Nanobody substitutions against a DUF3224 domain-containing protein

The target is a DUF3224 domain-containing protein from Streptomycetaceae.

Target sequence: MTQMRIQATFVVDVWDGTDDDQVDGGPVTGRVELTKTYTEGDVKGSATGHMVTTQGPGGAAYVAQERVTGIMGGRTGTFVLEHRATQVPGTDPVTWAGIVPGSGTGELAGVSGEGSLGHGTLDLQVEFATDGAA

Starting nanobody binder: QLQLQESGPGLVKPSETLSLTCTVSGGSVIELFYAYGWIRQPPGKGLEWIGHILFMARTKYNPSLENRVTISVDTSKNQFSLKLSSVTAADTAVYYCARKRFHRPKFDHRGQGTLVTVSS

Here is the predicted structure of the unmutated complex.
Amino acid sequence: MTQMRIQATFVVDVWDGTDDDQVDGGPVTGRVELTKTYTEGDVKGSATGHMVTTQGPGGAAYVAQERVTGIMGGRTGTFVLEHRATQVPGTDPVTWAGIVPGSGTGELAGVSGEGSLGHGTLDLQVEFATDGAA
Amino acid sequence: QLQLQESGPGLVKPSETLSLTCTVSGGSVIELFYAYGWIRQPPGKGLEWIGHILFMARTKYNPSLENRVTISVDTSKNQFSLKLSSVTAADTAVYYCARKRFHRPKFDHRGQGTLVTVSS
């Protein structure tokens, strides 16, 4: 098992959202399809994902899963990243991200990890099942 | 009670950089699902979108302005800004900062607007 702090940047290329019906005086809920490109740092590649959202006057939140395809920590494969955020008005969002157990493929088979998202940034503490050598 | 307030010089000389700041109160520039941005209205013309920024997403600009425009965010001051370089008389307009829900086409809030005149 090899541990590594993974730091990367990304951009969201597509954000395709649909609102659900709204209860009067209540929050709007919805769904989003999104794609990302991981641009700099320890992750290079692309992702496609889905998000469910709630937004109202008392706060906002989402939960999402995305499949990342590319290279992480020098290892080629795919993994599924689960992530979420919650925001109370007037504060920064509180975020969490985690690699879905068992989701790694290729050189990422057996990978695990968790961390957070920032403003276009990903920060994970990751455990690789192999050292990335032959 | 979201409020957006533009500030900056009302007069800018040709070839210089137009610089405006939007101060946000009753909301946050790093809100999930909202984009903050700039629009302008030249005299006698309709509204023109300049660009916007969404938390965790790429800044998007009007293609006709993208080589001259920068939008940036200062989260510590809850502000975002516009810089438009190499201005000409064609850039004279009322400038508004604004908010929209990202996947909806229309801005749902904007400031009072500030006139910027490009003149010698």

All structures and binding effects here are computed predictions, so experiments might show something different.

Q: What does L32N/R101E/F102I do? In the binder's CDR1 loop, Leu32 nestles among target Ala60, Tyr62, Ala85, Gln87 and Pro93. In CDR3, Arg101 forms a salt bridge with target Asp19, and Phe102 rests on target Trp15.

A: Predicted affinity decreases sharply, and the mutant has no reliable pose. Lost hydrophobic packing and a negative charge near target Asp19 could both contribute. The starting design remains the parent sequence, on which mutants are built until one improves on it.

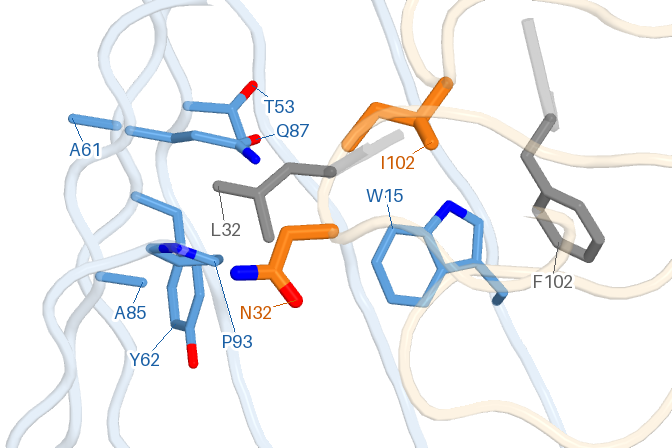
L32N and F102I near target Trp15, Tyr62 and Gln87, with old side chains gray, new ones orange and target residues blue. Only one of the repeated predictions is pictured each time, with dashes for its possible hydrogen bonds; the text counts only contacts that most of the models share.

Q: What about L32Y alone, which puts an aromatic ring where the binder's leucine meets target Tyr62, Ala85 and Pro93?

A: The modelled interaction gets much weaker. The binder cannot be placed with confidence, but tyrosine may be too bulky or too polar for this largely nonpolar pocket.

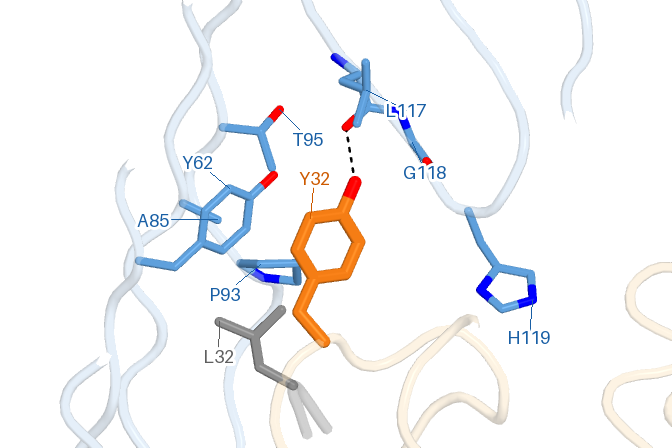
L32Y beside target Tyr62, Ala85 and Pro93.

Q: How does F33A/F55M/R101S fare? Phe33 in CDR1 lies against target Trp15, Thr53, Gln55, Ala60, Ala61 and Tyr62. Phe55 in CDR2 touches target Pro93, Gly118 and His119, and binder Arg101 pairs with target Asp19.

A: This mutant is predicted to destabilize the complex greatly, and its pose is uncertain. Alanine probably leaves a cavity where the ring sits, although the other substitutions may share the cost.

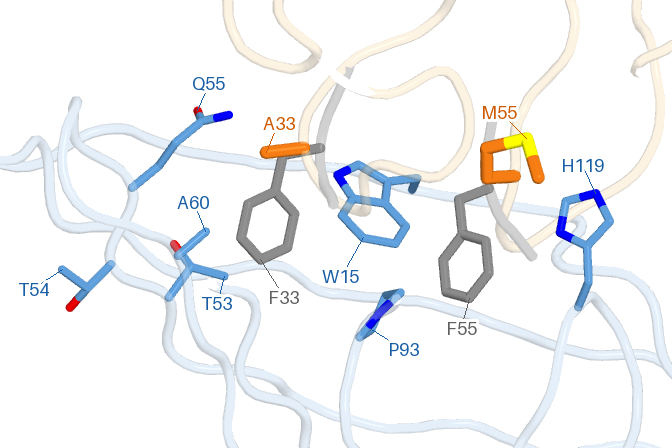
F33A and F55M laid onto the parent sequence's pose, near target Trp15, Thr53 and His119.

Q: What follows from I30T/E31R/L54K? In CDR1, Ile30 contacts target Asp92 and Pro93 and makes a backbone hydrogen bond to target Gln87, which binder Glu31 only grazes. Leu54 in CDR2 leans on target Trp15.

A: Predicted affinity decreases. No dependable pose shows why, but trading two hydrophobic side chains for polar ones may sacrifice packing.

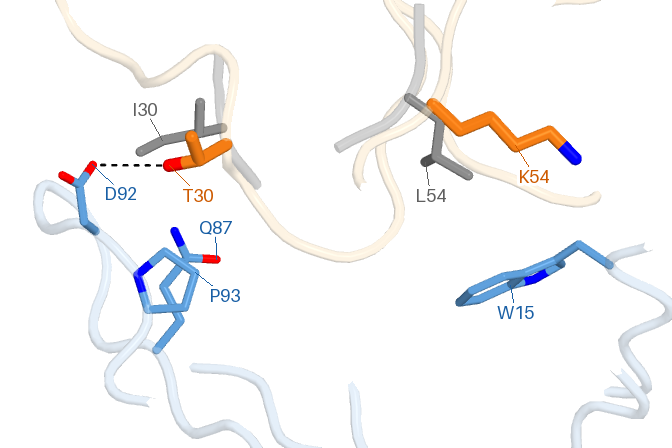
I30T and L54K with target Trp15, Gln87, Asp92 and Pro93.

Q: What happens when F55S removes the CDR2 ring that meets target Pro93, Gly118 and His119?

A: Predicted affinity stays about the same, and the parent sequence is kept. Binder Ser55 makes a backbone hydrogen bond to target His119, while binder Met56 and Ala57 gain contacts with target Val12. These may compensate for the missing ring.

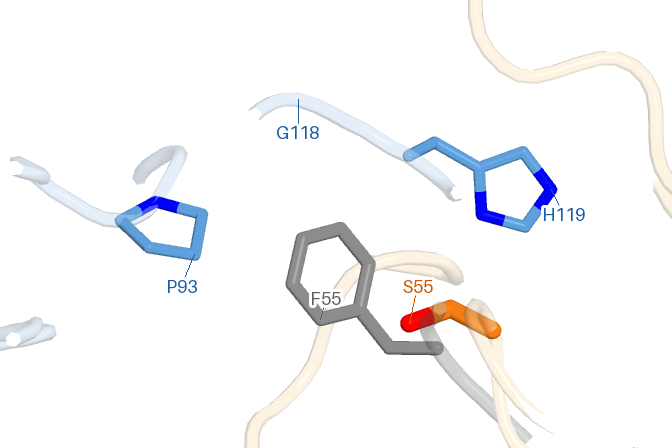
F55S next to target Pro93, Gly118 and His119.

Q: How does L32H compare, with histidine replacing the CDR1 leucine that sits among target Ala60, Tyr62 and Ala85?

A: A large decrease in predicted affinity follows, with no trustworthy pose. Like tyrosine, histidine is flat and carries polar atoms, which suggests that the pocket prefers leucine's shape and nonpolar surface.

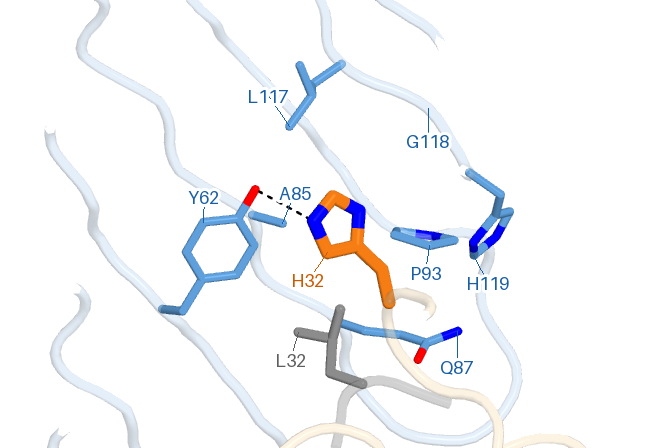
L32H among target Tyr62, Ala85, Gln87 and Pro93.

Q: What is the effect of L32I/F55N/M56Y? Binder Leu32 and Phe55 both touch target Pro93, while Met56 in CDR2 contacts target Phe10 and Leu117.

A: The modelled interaction gets weaker, and the binding geometry is unresolved. Isoleucine branches closer to the backbone than leucine and may fit less well, but its effect cannot be separated from the CDR2 changes.

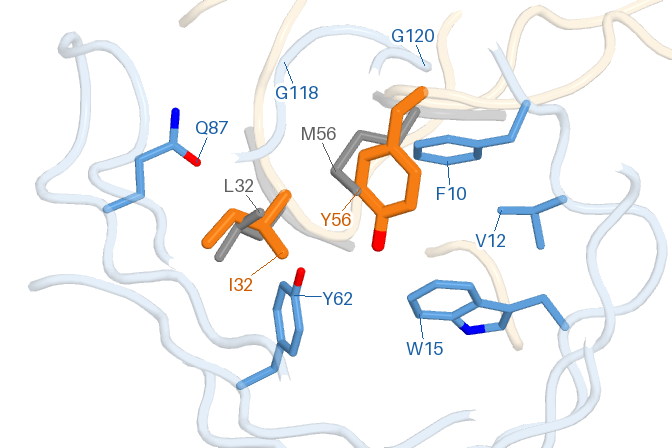
L32I and M56Y near target Phe10, Trp15 and Tyr62.

Q: Arg58 in CDR2 touches target Val11 and forms a salt bridge with target Asp13. What does R58I do?

A: The modelled interaction is essentially unchanged, so the substitution is not retained. Binder Ile58 settles against target Val12 and Trp15, and contacts shift elsewhere in CDR1 and CDR2. New hydrophobic packing plausibly offsets the lost charge pair.

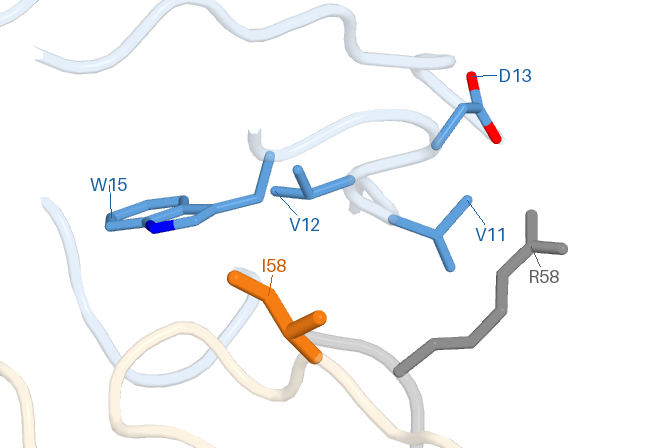
R58I with target Val11, Val12, Asp13 and Trp15.

Q: What if F33W enlarges the CDR1 ring that lies between target Trp15, Thr53 and Tyr62?

A: Tryptophan is predicted to destabilize the complex. Its contacts cannot be assigned reliably, but a site that already surrounds phenylalanine may lack room for a second ring.

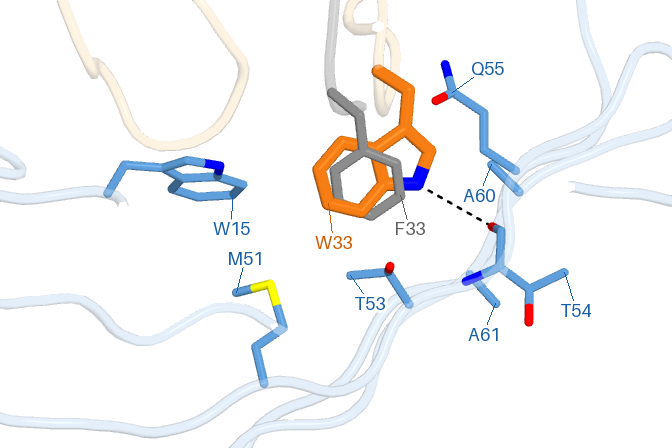
F33W beside target Trp15, Thr53, Gln55 and Ala60.

Q: Where does L32G/R58Y/R101P lead? It replaces the binder's leucine beside target Tyr62 and the arginines paired with target Asp13 and Asp19.

A: Predicted affinity decreases steeply, and no convincing pose emerges. Glycine would leave the leucine pocket empty and proline could distort CDR3, though neither is tested alone.

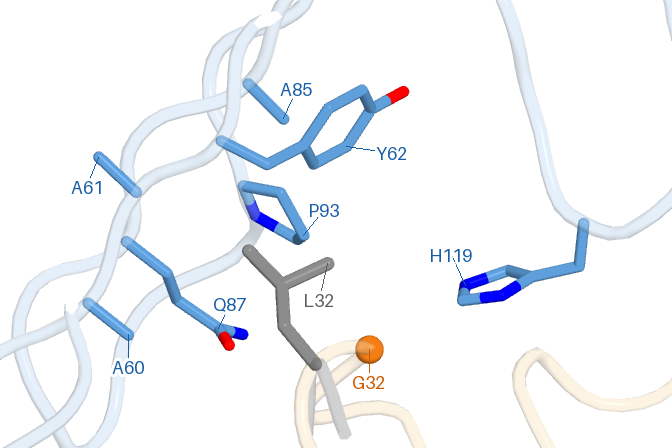
L32G amid target Ala60, Tyr62, Ala85 and Pro93.

Q: How does CDR1 respond to S28R/I30V/Y34N? Binder Ser28 lightly brushes target Gln87 and Thr91, binder Ile30 meets target Asp92 and Pro93, and binder Tyr34 rests on target Gln55.

A: Predicted affinity hardly moves, and the parent sequence stays. Binder Arg28 forms a salt bridge with target Asp92, binder Val30 still touches target Pro93, and binder Asn34 has no steady partner. Binder Arg101 and Arg104 lose their salt bridges to target Asp19, so gains and losses may cancel.

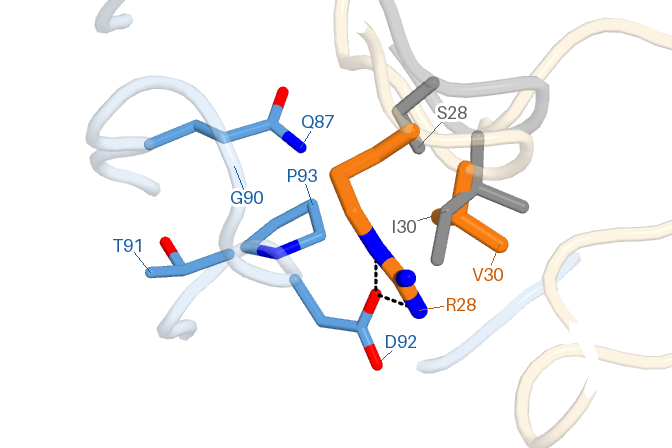
I30V and S28R near target Thr91, Asp92 and Pro93.

Q: His103 in CDR3 lies against target Gly17 and Asp19, hydrogen bonding to the latter. What comes of H103G?

A: Predicted affinity increases, and this mutant becomes the parent sequence. Binder Gly103 only skims target Trp15, so its own contacts do not explain the gain. Elsewhere, binder Ile30 and Leu54 pick up contacts with target His119, while some packing is lost, including that of binder Leu54 on target Trp15. Glycine's small size and flexibility may let the loops settle differently.

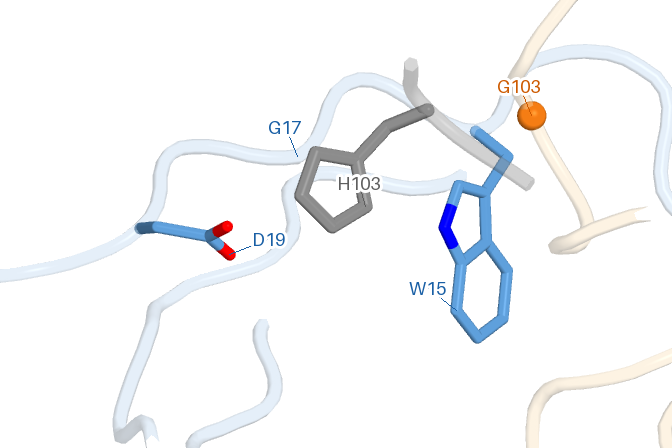
H103G with target Trp15, Gly17 and Asp19.

Q: What does A57G/R58K/F102Q do to this parent sequence? In CDR2, Ala57 now touches target Val12, while Arg58 has a salt bridge to target Glu40 and a backbone hydrogen bond to target Phe10. Binder Phe102 contacts target Val12 and Trp15.

A: The modelled interaction gets weaker. Binder Gly57 hydrogen bonds through its backbone to target His119, binder Lys58 pairs with target Asp13, and binder Gln102 still meets target Trp15. However, binder Ile30 and Leu54 lose their backbone hydrogen bonds to target Gln87 and His119, which may help outweigh the new contacts.

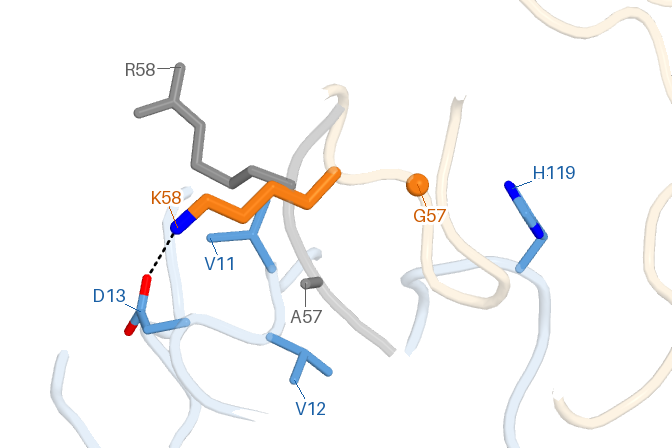
R58K and A57G near target Val12, Asp13 and His119, with the old binder laid onto the new pose.

Q: Met56 in CDR2 now sits against target Trp15, Met51 and Tyr62. How does M56Y fare by itself?

A: It is predicted to destabilize the complex. Binder Tyr56 reaches target Trp15 and Tyr62 but no longer Met51. A flexible methionine probably follows this surface better than a rigid ring does.

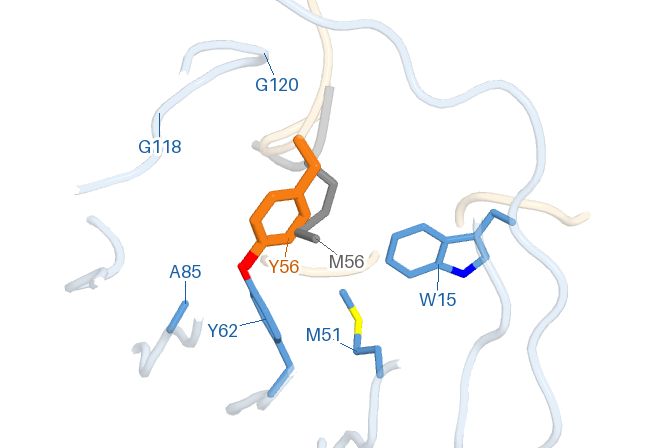
M56Y beside target Trp15, Met51 and Tyr62.

Q: What about E31Q/L54D/F102V, with a substitution in each CDR? Binder Glu31 scarcely reaches target Gln87, the backbone of binder Leu54 hydrogen bonds to target His119, and binder Phe102 covers target Val12 and Trp15.

A: The modelled interaction gets stronger, and all three substitutions enter the parent sequence. Binder Gln31 hydrogen bonds to target Gln87, binder Asp54 keeps the backbone bond, and binder Val102 stays on target Trp15. Binder Ser28, Leu32 and Ile53 gain contacts with target Asp92, Tyr62 and His119, respectively, although binder Phe55 loses some packing. The added hydrogen bonds may help, but no single substitution can be credited.

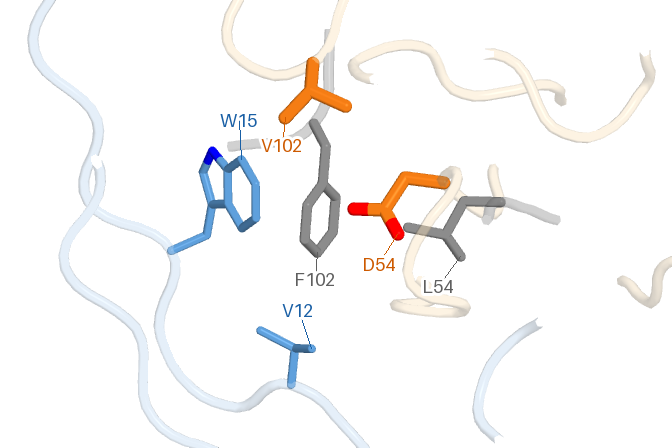
F102V and L54D with target Val12 and Trp15.

Q: What results from I30Y/A57K/R58K? Binder Ile30 touches target Pro93 and His119, binder Ala57 also meets target His119, and binder Arg58 now makes only glancing contact with target Val12, Asp13 and Trp15.

A: Predicted affinity decreases greatly. Binder Tyr30 adds a hydrogen bond to the backbone of target Gly118, binder Lys57 lies against target His119 and Gly120, and binder Lys58 reaches target Val12, Asp13 and Trp15. These contacts do not account for the loss, though crowding or partly buried charges might.

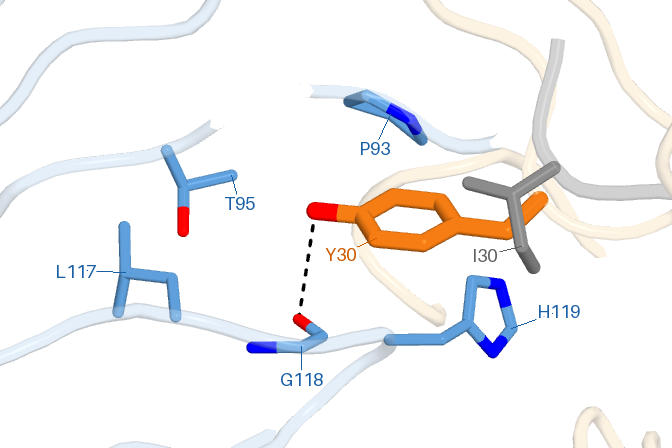
I30Y near target Pro93, Gly118 and His119.

The best design overall carries E31Q/L54D/F102V/H103G. Its predicted affinity is far higher than that of the starting design, and its interface is modelled with moderate confidence.

Final sequence: QLQLQESGPGLVKPSETLSLTCTVSGGSVIQLFYAYGWIRQPPGKGLEWIGHIDFMARTKYNPSLENRVTISVDTSKNQFSLKLSSVTAADTAVYYCARKRVGRPKFDHRGQGTLVTVSS

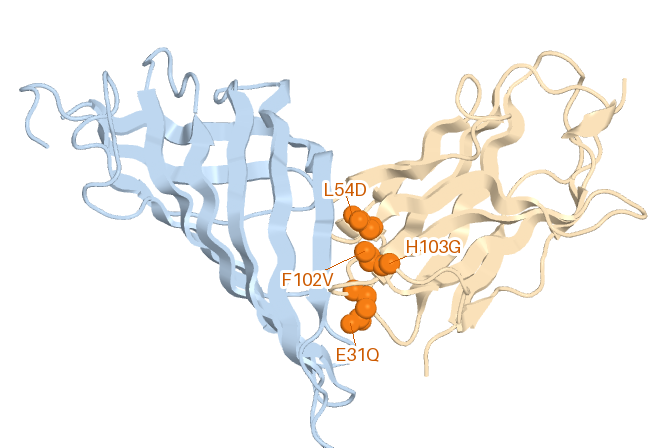
The whole final complex, with the target pale blue, the binder pale orange and the side chains that differ from the start as orange spheres.

Against this target, the predictions favor a closely fitted hydrophobic pair in CDR1: Leu32 among target Ala60, Tyr62, Ala85 and Pro93, and binder Phe33 between target Trp15, Thr53 and Tyr62. Every mutant that alters either has lower predicted affinity. Around this pair, they favor hydrogen bonds to target Gln87 from binder Gln31 and the CDR1 backbone, and to target His119 from the CDR2 backbone. A flexible methionine suits binder position 56, and glycine suits 103.

There appears to be more freedom at binder positions 55 and 58, where serine and isoleucine, respectively, leave the starting design's predicted affinity about level. Valine at binder position 102 is enough to maintain contact with target Trp15. Binder Arg101 and Arg104 pair with target Asp19, though no mutant isolates their value. The predictions argue against tyrosine or histidine at binder position 32, tryptophan at 33, tyrosine at 56 and the combination I30Y/A57K/R58K.